# Mutating a nanobody against a LytTR family regulator

The target was a LytTR family transcriptional regulator from the Chryseobacterium group, possibly just one domain of it.

Target sequence: MINHEDIKLNLDEIFRINTMKDYIIIYTVTRKLIVHQTMKSIMEKINLENFIRVHNSHIISLNHLQSVGKNSIVVANERIPVSEKYKAFLTEFIDRFK

Starting nanobody (VHH): QVQLVESGGGLVQSGDSLRLSCTASGRNFGNYAMGWYRQAPGKRRELVADIFNERLIVYADSVKGRFTISRDNTKDTVYLQMNSLKPEDTAVYYCNARSLLEAAAYWGKGTQVTVSS

Predicted starting complex, target first:
């Protein structure tokens, strides 16, 4: 469960977490939350089970993953780029657990 | 950032069982895919079993039906229950942790399993 100062969230509702400048944007099926924290801080404070990082700026939910392409993935009908650093690890993971 | 300590290895006879344990030190054990690999002398290290959560578990064909991987996130520990052991299972067994969030991997020092006929 991820806590925003005014709001509690169930991790099952989240399909993507982004960084943008000094903020984290948490996308749920119903809303978008903007939180003044770093990605590192979030990962240290919260157990993000069933999430995988695909880009320095993007963490996505495996439960909402729709497809995996060569340089991108689709989650909740949105195409997200996969950076080179994470491609090999993502490919290995998908191949192993498919 | 993560240290892994294996235990439970030993010398047993064909048909016996052993349970390996691997305890992780570090943060956010739940964010790691945990696995067991093994390496026999003169052979390549091979995957034995891999677990992310209860729905994402993989076994090598050679151990399916005999070995069971499980994890206890409250104890930061992954287990390998090895039943019906064969001499071909003789190897050093290594614990592996892979962070899906950092794209990084860590290895234990290994524990010897020897199965005599």
């Amino acid at each position: 469960m991820i806590n925003h100062e005014d709001i509690k969230l169930n991790l099952d509702e989240i399909f993507r977490i982004n960084t943008m400048k000094d903020y984290i944007i948490i996308y749920t099926v119903t809303r978008k939350l903007i939180v003044h924290q770093t990605m590192k801080s979030i990962m240290e404070k919260i157990n993000l089970e069933n999430f995988i990082r695909v880009h320095n700026s993007h963490i996505i939910s495996l439960n909402h993953l729709q497809s995996v392409g060569k340089n991108s993935i689709v989650v909740a009908n949105e195409r997200i780029p996969v950076s080179e650093k994470y491609k090999a690890f993502l490919t290995e993971f998908i191949d192993r657990f498919k | 950032q993560v240290q892994l300590v294996e235990s439970g290895g030993g010398l047993v006879q064909s048909g016996d069982s052993l349970r390996l344990s691997c305890t992780a030190s570090g943060r956010n054990f739940g964010n790691y895919a945990m696995g067991w690999y093994r390496q026999a002398p003169g052979k390549r290290r091979e995957l034995v079993a891999d677990i992310f959560n209860e729905r994402l578990i993989v076994y090598a064909d050679s151990v399916k039906g005999r070995f069971t991987i499980s994890r206890d996130n409250t104890k930061d520990t992954v287990y390998l229950q090895m039943n019906s052991l064969k001499p071909e299972d003789t190897a050093v067994y290594y614990c592996n942790a892979r962070s899906l969030l950092e794209a990084a991997a860590y290895w234990g020092k290994g524990t010897q399993v020897t199965v005599s006929s």

The site examined here comprised the target's stretch from Met43 to Arg53, nearby Ile59 and Leu62, and helical residues between Tyr86 and Phe97. Numbering runs sequentially along each chain and follows no antibody scheme. Nothing here was measured: every structure and every effect on binding is a prediction. Each step mutated the parent, meaning the best design so far, and was compared with it.

## Step 1: L101Y

Leu101, in the binder's CDR3, had no assignable contacts because the starting design could not be placed reliably on the target. The L101Y mutation was predicted to compromise affinity. The tyrosine variant could not be placed either, leaving no structural explanation, and leucine stayed.

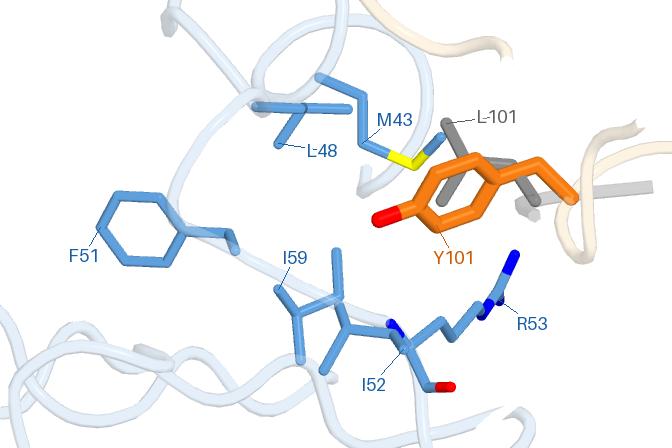
L101Y near target Met43, Leu48, Phe51 and Ile59, with the old binder laid onto the new pose (old side chain gray, new one orange, target residues blue). The close-ups each come from a single predicted structure, whose polar contacts are dashed; the text follows the consensus of the predictions, so the two can differ.

## Step 2: N53G

Asn53, in the binder's CDR2, likewise had no known partners. In the prediction, N53G seemed not to matter for binding. Glycine removes the side chain and loosens the backbone, but the binding mode remained uncertain and the parent was kept.

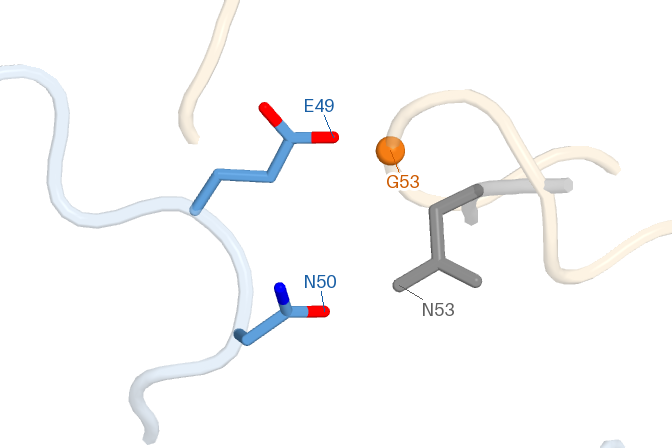
N53G with target Glu49 and Asn50.

## Step 3: N28D+F52N

These mutations put a negative charge in CDR1 and replaced a CDR2 aromatic ring with a small amide, in a parent whose contacts were still undefined. When assessed computationally, the binder underperformed the parent. No trustworthy complex emerged to show which mutation was responsible, and both were dropped.

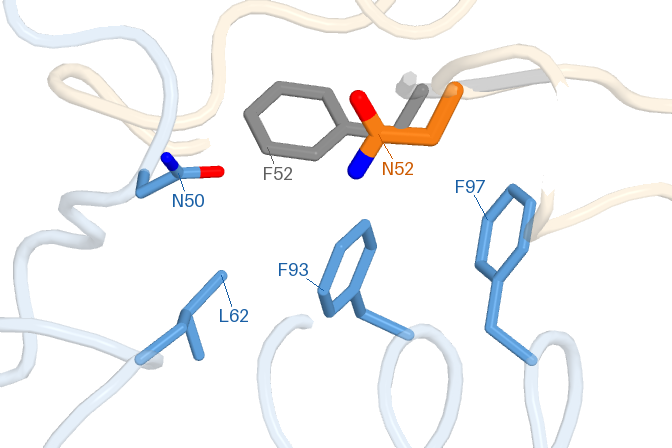
F52N with target Asn50, Leu62, Phe93 and Phe97.

## Step 4: D50Y

The binder's Asp50, in CDR2 and with no established contacts, became tyrosine. It seemed from the modelling that D50Y was highly favorable to binding. A well-defined complex now appeared, with Tyr50 against the target's Phe89 and Phe93. An aromatic ring probably gave these hydrophobic side chains a partner that aspartate could not provide. This variant became the parent.

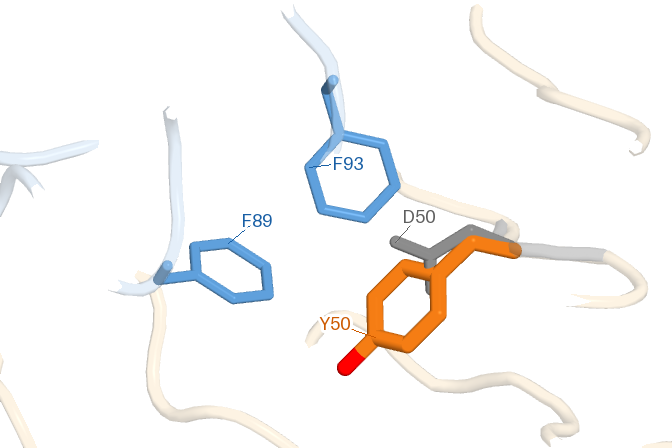
D50Y with target Phe89 and Phe93, the old binder laid onto the new pose.

## Step 5: V58N

Val58 in CDR2 rested against the target's Phe93, Arg96 and Phe97. For predicted binding, V58N was strongly detrimental. The complex lost its definition, suggesting that this arrangement relied on valine's nonpolar cover of the target helix. Valine was retained.

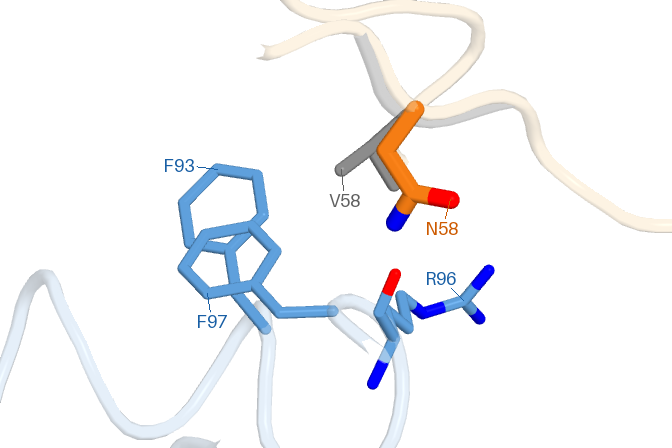
V58N with target Phe93, Arg96 and Phe97, the variant laid onto the earlier design's pose.

## Step 6: F52Y+R98K

The binder's Phe52 nestled among the target's Leu62, Phe89, Phe93 and Phe97, while Arg98 in CDR3 lay against Phe89. The F52Y+R98K variant was expected to bind far less tightly than the parent. It had no dependable placement and was discarded. Both changes look conservative, but a hydroxyl can be costly in a hydrophobic cluster, and lysine lacks arginine's flat guanidinium group. Either could have been responsible.

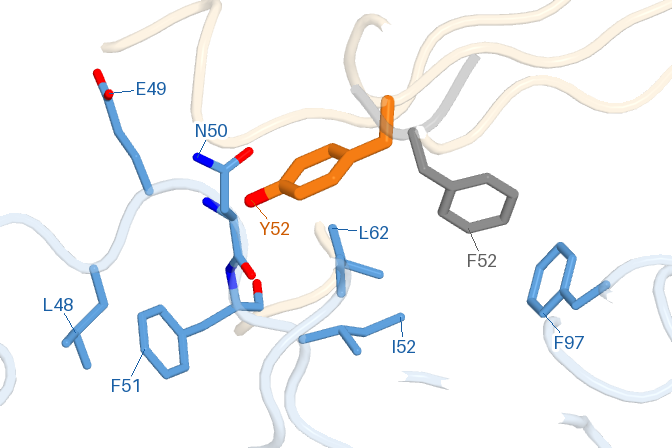
F52Y with target Asn50, Leu62, Phe97 and neighbors, the variant laid onto the earlier design's pose.

## Step 7: A33W+Y50D

Ala33 in CDR1 made no lasting contact, while Tyr50 lay against the target's Phe89 and Phe93. The A33W+Y50D pair boosted predicted affinity and was carried forward.

The binder shifted. Trp33 spread across the target's Phe89, Glu92, Phe93, Arg96 and Phe97, and the restored Asp50 formed a salt bridge with Arg96 and touched Phe97. The binder's Arg27 and Asn28 gained hydrogen bonds to the backbone of target Glu44 and Met43, respectively, while its framework residues Tyr37 and Leu47 lost their hold on Glu92 and Phe93.

This design differed from the start only by A33W. Tryptophan had apparently taken over the aromatic role, leaving position 50 free to pair with a charge.

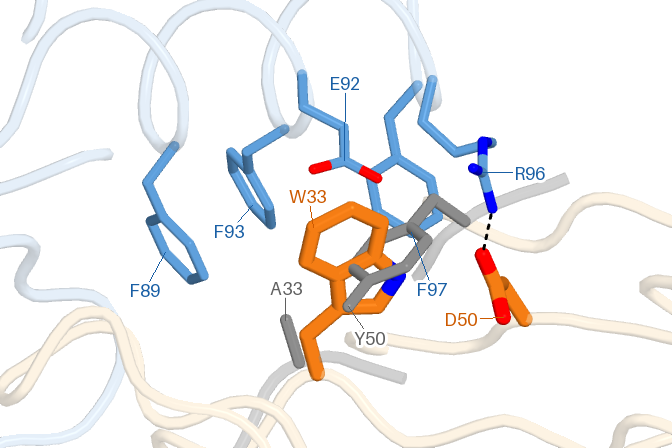
A33W+Y50D with target Phe89, Glu92, Phe93, Arg96 and Phe97.

## Step 8: F52Y+L56M

In CDR2, Phe52 now touched the target's Asn50, Leu62, Phe93 and Phe97, and Leu56 touched Phe97. In the model, F52Y+L56M seemed to help binding, and both mutations entered the parent.

Tyr52 hydrogen-bonded to the backbone of Asn50 and kept the ring's contacts except Leu62, while Met56 still met Phe97. The new bond was a plausible contributor, though neither mutation was tested alone. F52Y had fared differently in step 6, with another companion mutation and before the binder shifted.

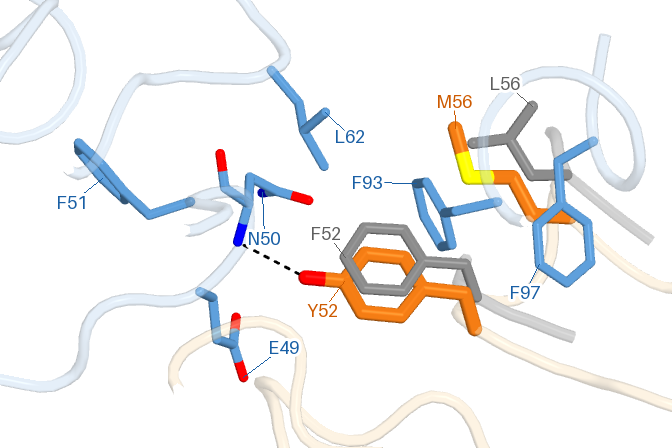
F52Y+L56M with target Asn50, Leu62, Phe93 and Phe97.

## Step 9: N31V+W33D

In CDR1, Asn31 hydrogen-bonded to the backbone of target Leu48 and Phe51, and Trp33 covered the helix from Phe89 to Phe97. On computational assessment, N31V+W33D fell far short of the parent and was set aside.

Val31 touched Leu48 and Glu49 but had no polar group to offer their backbone. Asp33 kept Phe93 and formed a salt bridge with Arg96, yet gave up the rest of tryptophan's footprint. The binder's Leu100 also lost Phe89, and Leu101 lost its bond to Arg53. The new contacts apparently could not offset these combined losses.

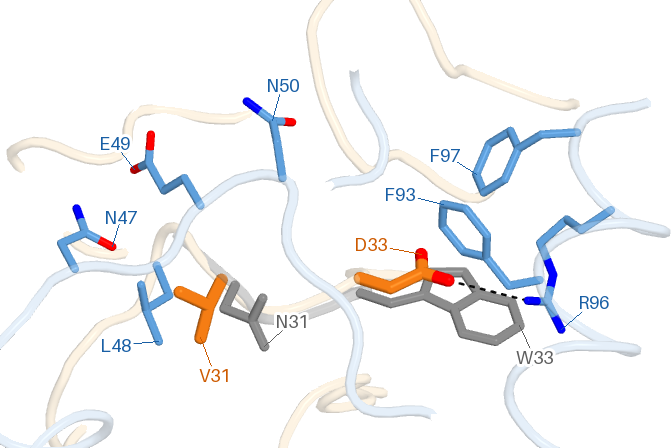
N31V+W33D with target Leu48, Glu49, Phe93, Arg96 and Phe97.

## Step 10: I57L

Ile57 in CDR2 only grazed the target's Phe97. It seemed that I57L was inconsequential for predicted binding. Leucine made the same marginal contact, as might be expected of an isomer at the interface's edge. The parent kept isoleucine.

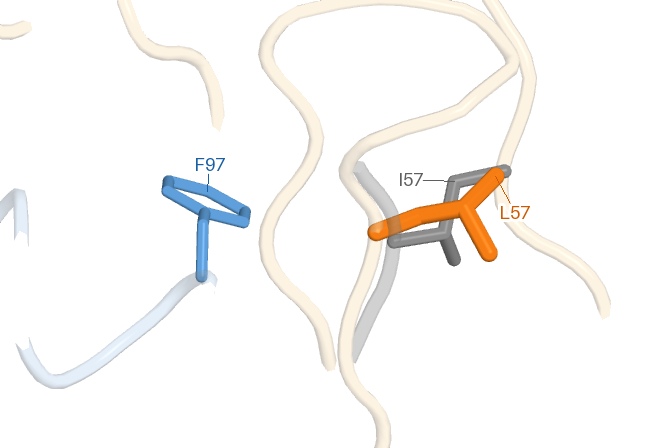
I57L with target Phe97.

## Step 11: L100W

Leu100 in CDR3 fitted against the target's Ile52, Phe89 and Phe93, and formed a backbone-to-backbone hydrogen bond with Arg53. For computed binding, L100W was severely detrimental, so leucine stayed.

Tryptophan reached the same hydrophobic partners but lost the backbone bond. Elsewhere, the binder's Asn31 and Tyr52 lost their hydrogen bonds to Phe51 and Asn50, and Trp33 lost Phe89. The larger ring probably crowded this spot and displaced its neighbors.

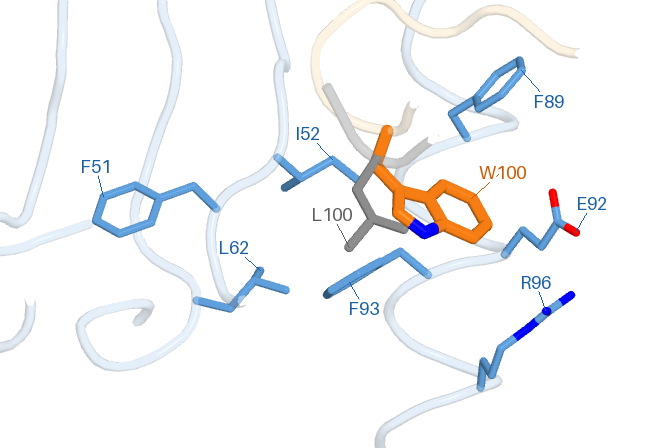
L100W with target Ile52, Phe89 and Phe93.

## Step 12: Y52W

The binder's Tyr52 bonded to the backbone of target Asn50 and lay against that residue, Phe93 and Phe97. The Y52W variant was predicted to bind less tightly than the parent. Tryptophan kept both phenylalanines but lost Asn50 altogether, suggesting that tyrosine's shape and hydroxyl suited this spot better than extra aromatic area did. Tyrosine remained.

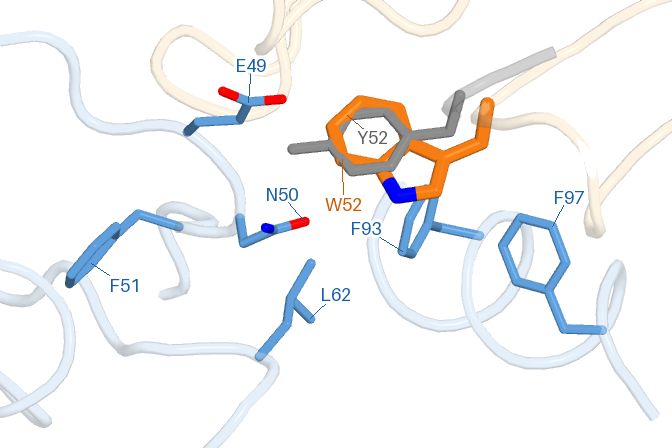
Y52W with target Asn50, Phe93 and Phe97.

## Step 13: R98I+L101A

In CDR3, Arg98 touched the target's Phe89 and formed a salt bridge with Glu92, although it sat near the like-charged Arg96. Leu101 contacted Met43, Leu48, Phe51 and Ile59, and its backbone bonded to Arg53. Together, R98I+L101A sharply compromised predicted affinity, and neither was kept.

Ile98 preserved the Phe89 contact and removed the charge repulsion, but sacrificed the salt bridge. Ala101 held the backbone bond yet was too short to reach the hydrophobic pocket. Both losses could have mattered, and their shares could not be separated.

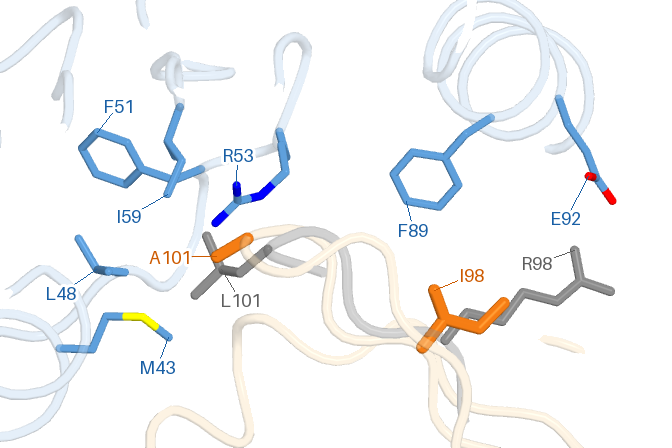
R98I+L101A with target Met43, Leu48, Phe51, Ile59, Phe89 and Glu92.

## Step 14: V58N

The binder's Val58 now touched the target's Arg96 and Phe97, but no longer Phe93. In this parent, V58N seemed to help predicted binding and was adopted.

Asn58 touched only Arg96, so the contacts did not explain the gain. The same mutation had been very costly in step 5. Perhaps Trp33's cover of the phenylalanines had since made valine dispensable, allowing a polar residue beside the arginine. A mutation can be worth revisiting once the binder has moved.

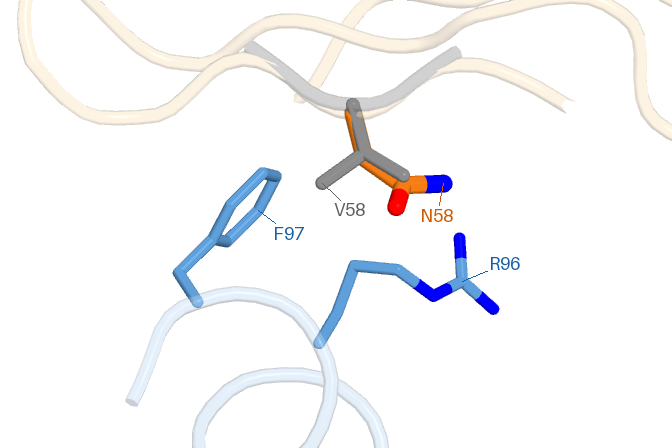
V58N with target Arg96 and Phe97.

## Step 15: G30V+I57L

Gly30 in CDR1 brushed the target's Glu49, and Ile57 brushed Phe97. Assessed in the model, G30V+I57L performed like the parent, which was retained. Val30 gained contact with Asn47 and Glu49, the binder's Asp50 picked up Phe97, and Leu57 stayed marginal. Placing a nonpolar side chain against polar loop residues probably offered little reward.

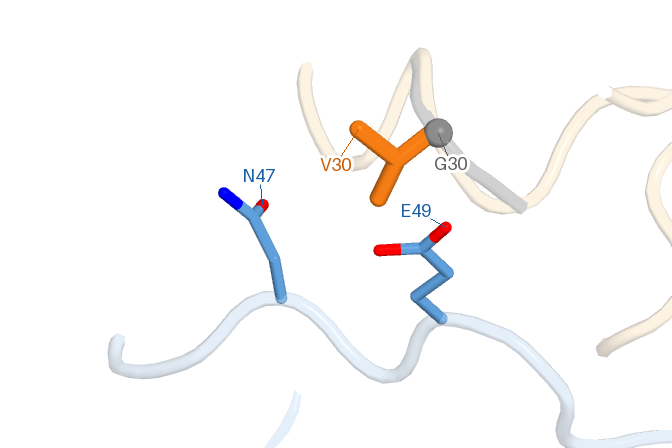
G30V with target Asn47 and Glu49.

## Step 16: Y32F

Tyr32 in CDR1 had no persistent contact with the target. It seemed that Y32F made no real difference to computed binding. Phenylalanine also stayed clear of the target, consistent with the hydroxyl having no interface role. The parent was unchanged.

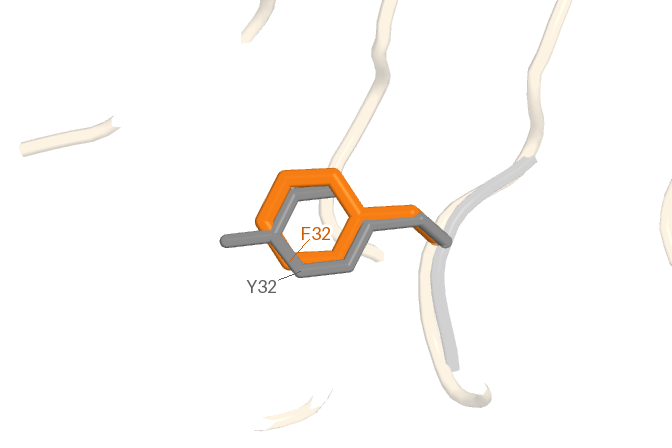
Y32F, with no target residue close enough to be drawn.

## Step 17: D50Y+S99T

The binder's Asp50 lay against the target's Arg96 in a salt bridge, while Ser99 in CDR3 just reached Phe89. For predicted binding, D50Y+S99T was highly detrimental and was rejected.

The variant could no longer be placed reliably. Tyrosine had helped in step 4, when position 33 was alanine. Here it removed the charge facing Arg96 and may have competed with Trp33 for space, although a contribution from Thr99 could not be excluded.

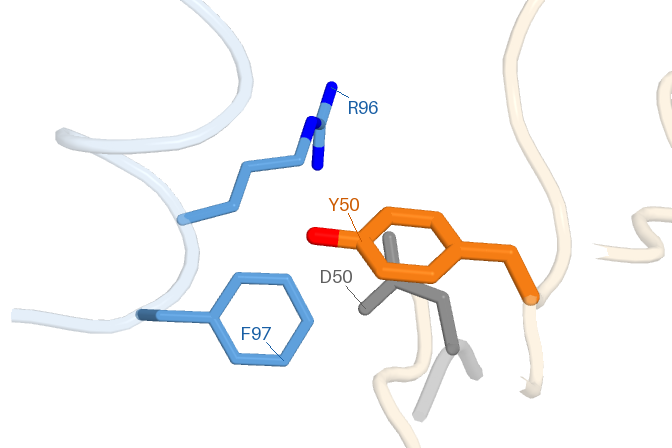
D50Y with target Arg96 and Phe97.

## Step 18: S99D

The binder's Ser99 made only glancing contact with the target's Phe89. The S99D variant was expected to bind about as well as the parent. Asp99 remained peripheral, probably explaining why its charge was tolerated. The binder's Arg27 traded its hydrogen bond to the Glu44 backbone for a salt bridge with that residue, and Asp50 gained Phe97, without evident net benefit. Serine stayed.

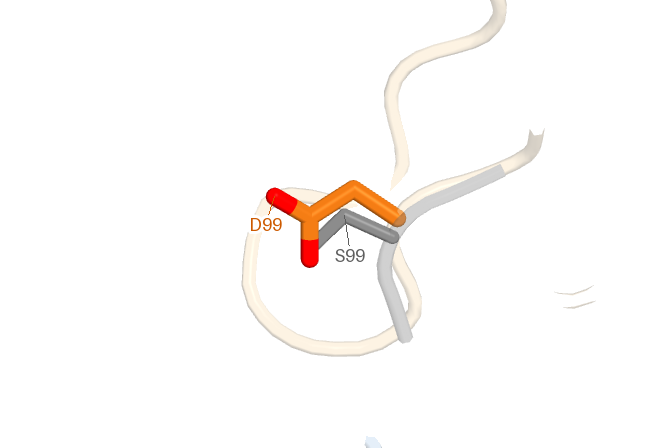
S99D, with no target residue close enough to be drawn.

## The resulting design

The best design came from step 14 and carried A33W+F52Y+L56M+V58N. It was predicted to bind far better than the start, through a confidently modelled interface.

Final sequence: QVQLVESGGGLVQSGDSLRLSCTASGRNFGNYWMGWYRQAPGKRRELVADIYNERMINYADSVKGRFTISRDNTKDTVYLQMNSLKPEDTAVYYCNARSLLEAAAYWGKGTQVTVSS

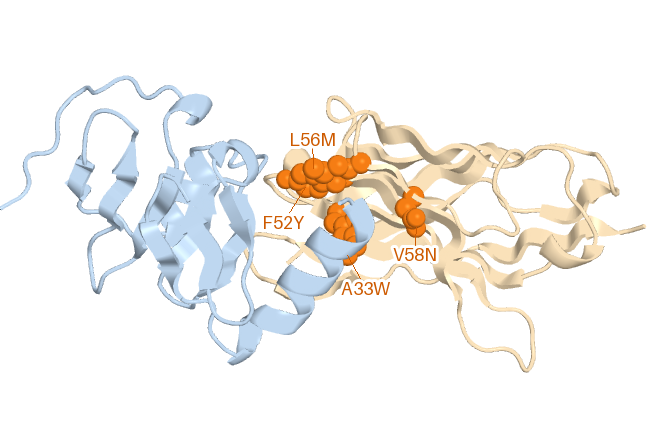
The whole final complex, with the target pale blue, the binder pale orange and side chains that differ from the start as orange spheres.

## What this target wants from a binder

The predictions favored a large aromatic side chain over the target's Phe89, Phe93 and Phe97. Binder Trp33 supplied it best, supported by Tyr52, which also bonded to the target's Asn50 backbone and touched Leu62 in the final model. Met56 sat against Phe97, and Ala103 against Tyr86 and Phe89.

In CDR3, the models favored leucine at position 100, against target Ile52, Phe89 and Phe93, and at position 101, in the pocket of Met43, Leu48, Phe51 and Ile59. Both also bonded to Arg53 through their backbones.

Around this hydrophobic core, the preferred design matched charges, with binder Asp50 facing target Arg96 and binder Arg98 facing target Glu92. Its Arg27, Asn28 and Asn31 hydrogen-bonded to the target backbone. Asparagine was favored at position 58 only in the later binding arrangement.

The predictions argued against tryptophan at binder positions 52 and 100. Less directly, because the mutations came in pairs, they discouraged shrinking Trp33 or Leu101, removing the polar groups at 31 or 98, and combining Tyr50 with Trp33. The changes tried at positions 30, 32 and 57, and aspartate at 99, offered no clear predicted gain.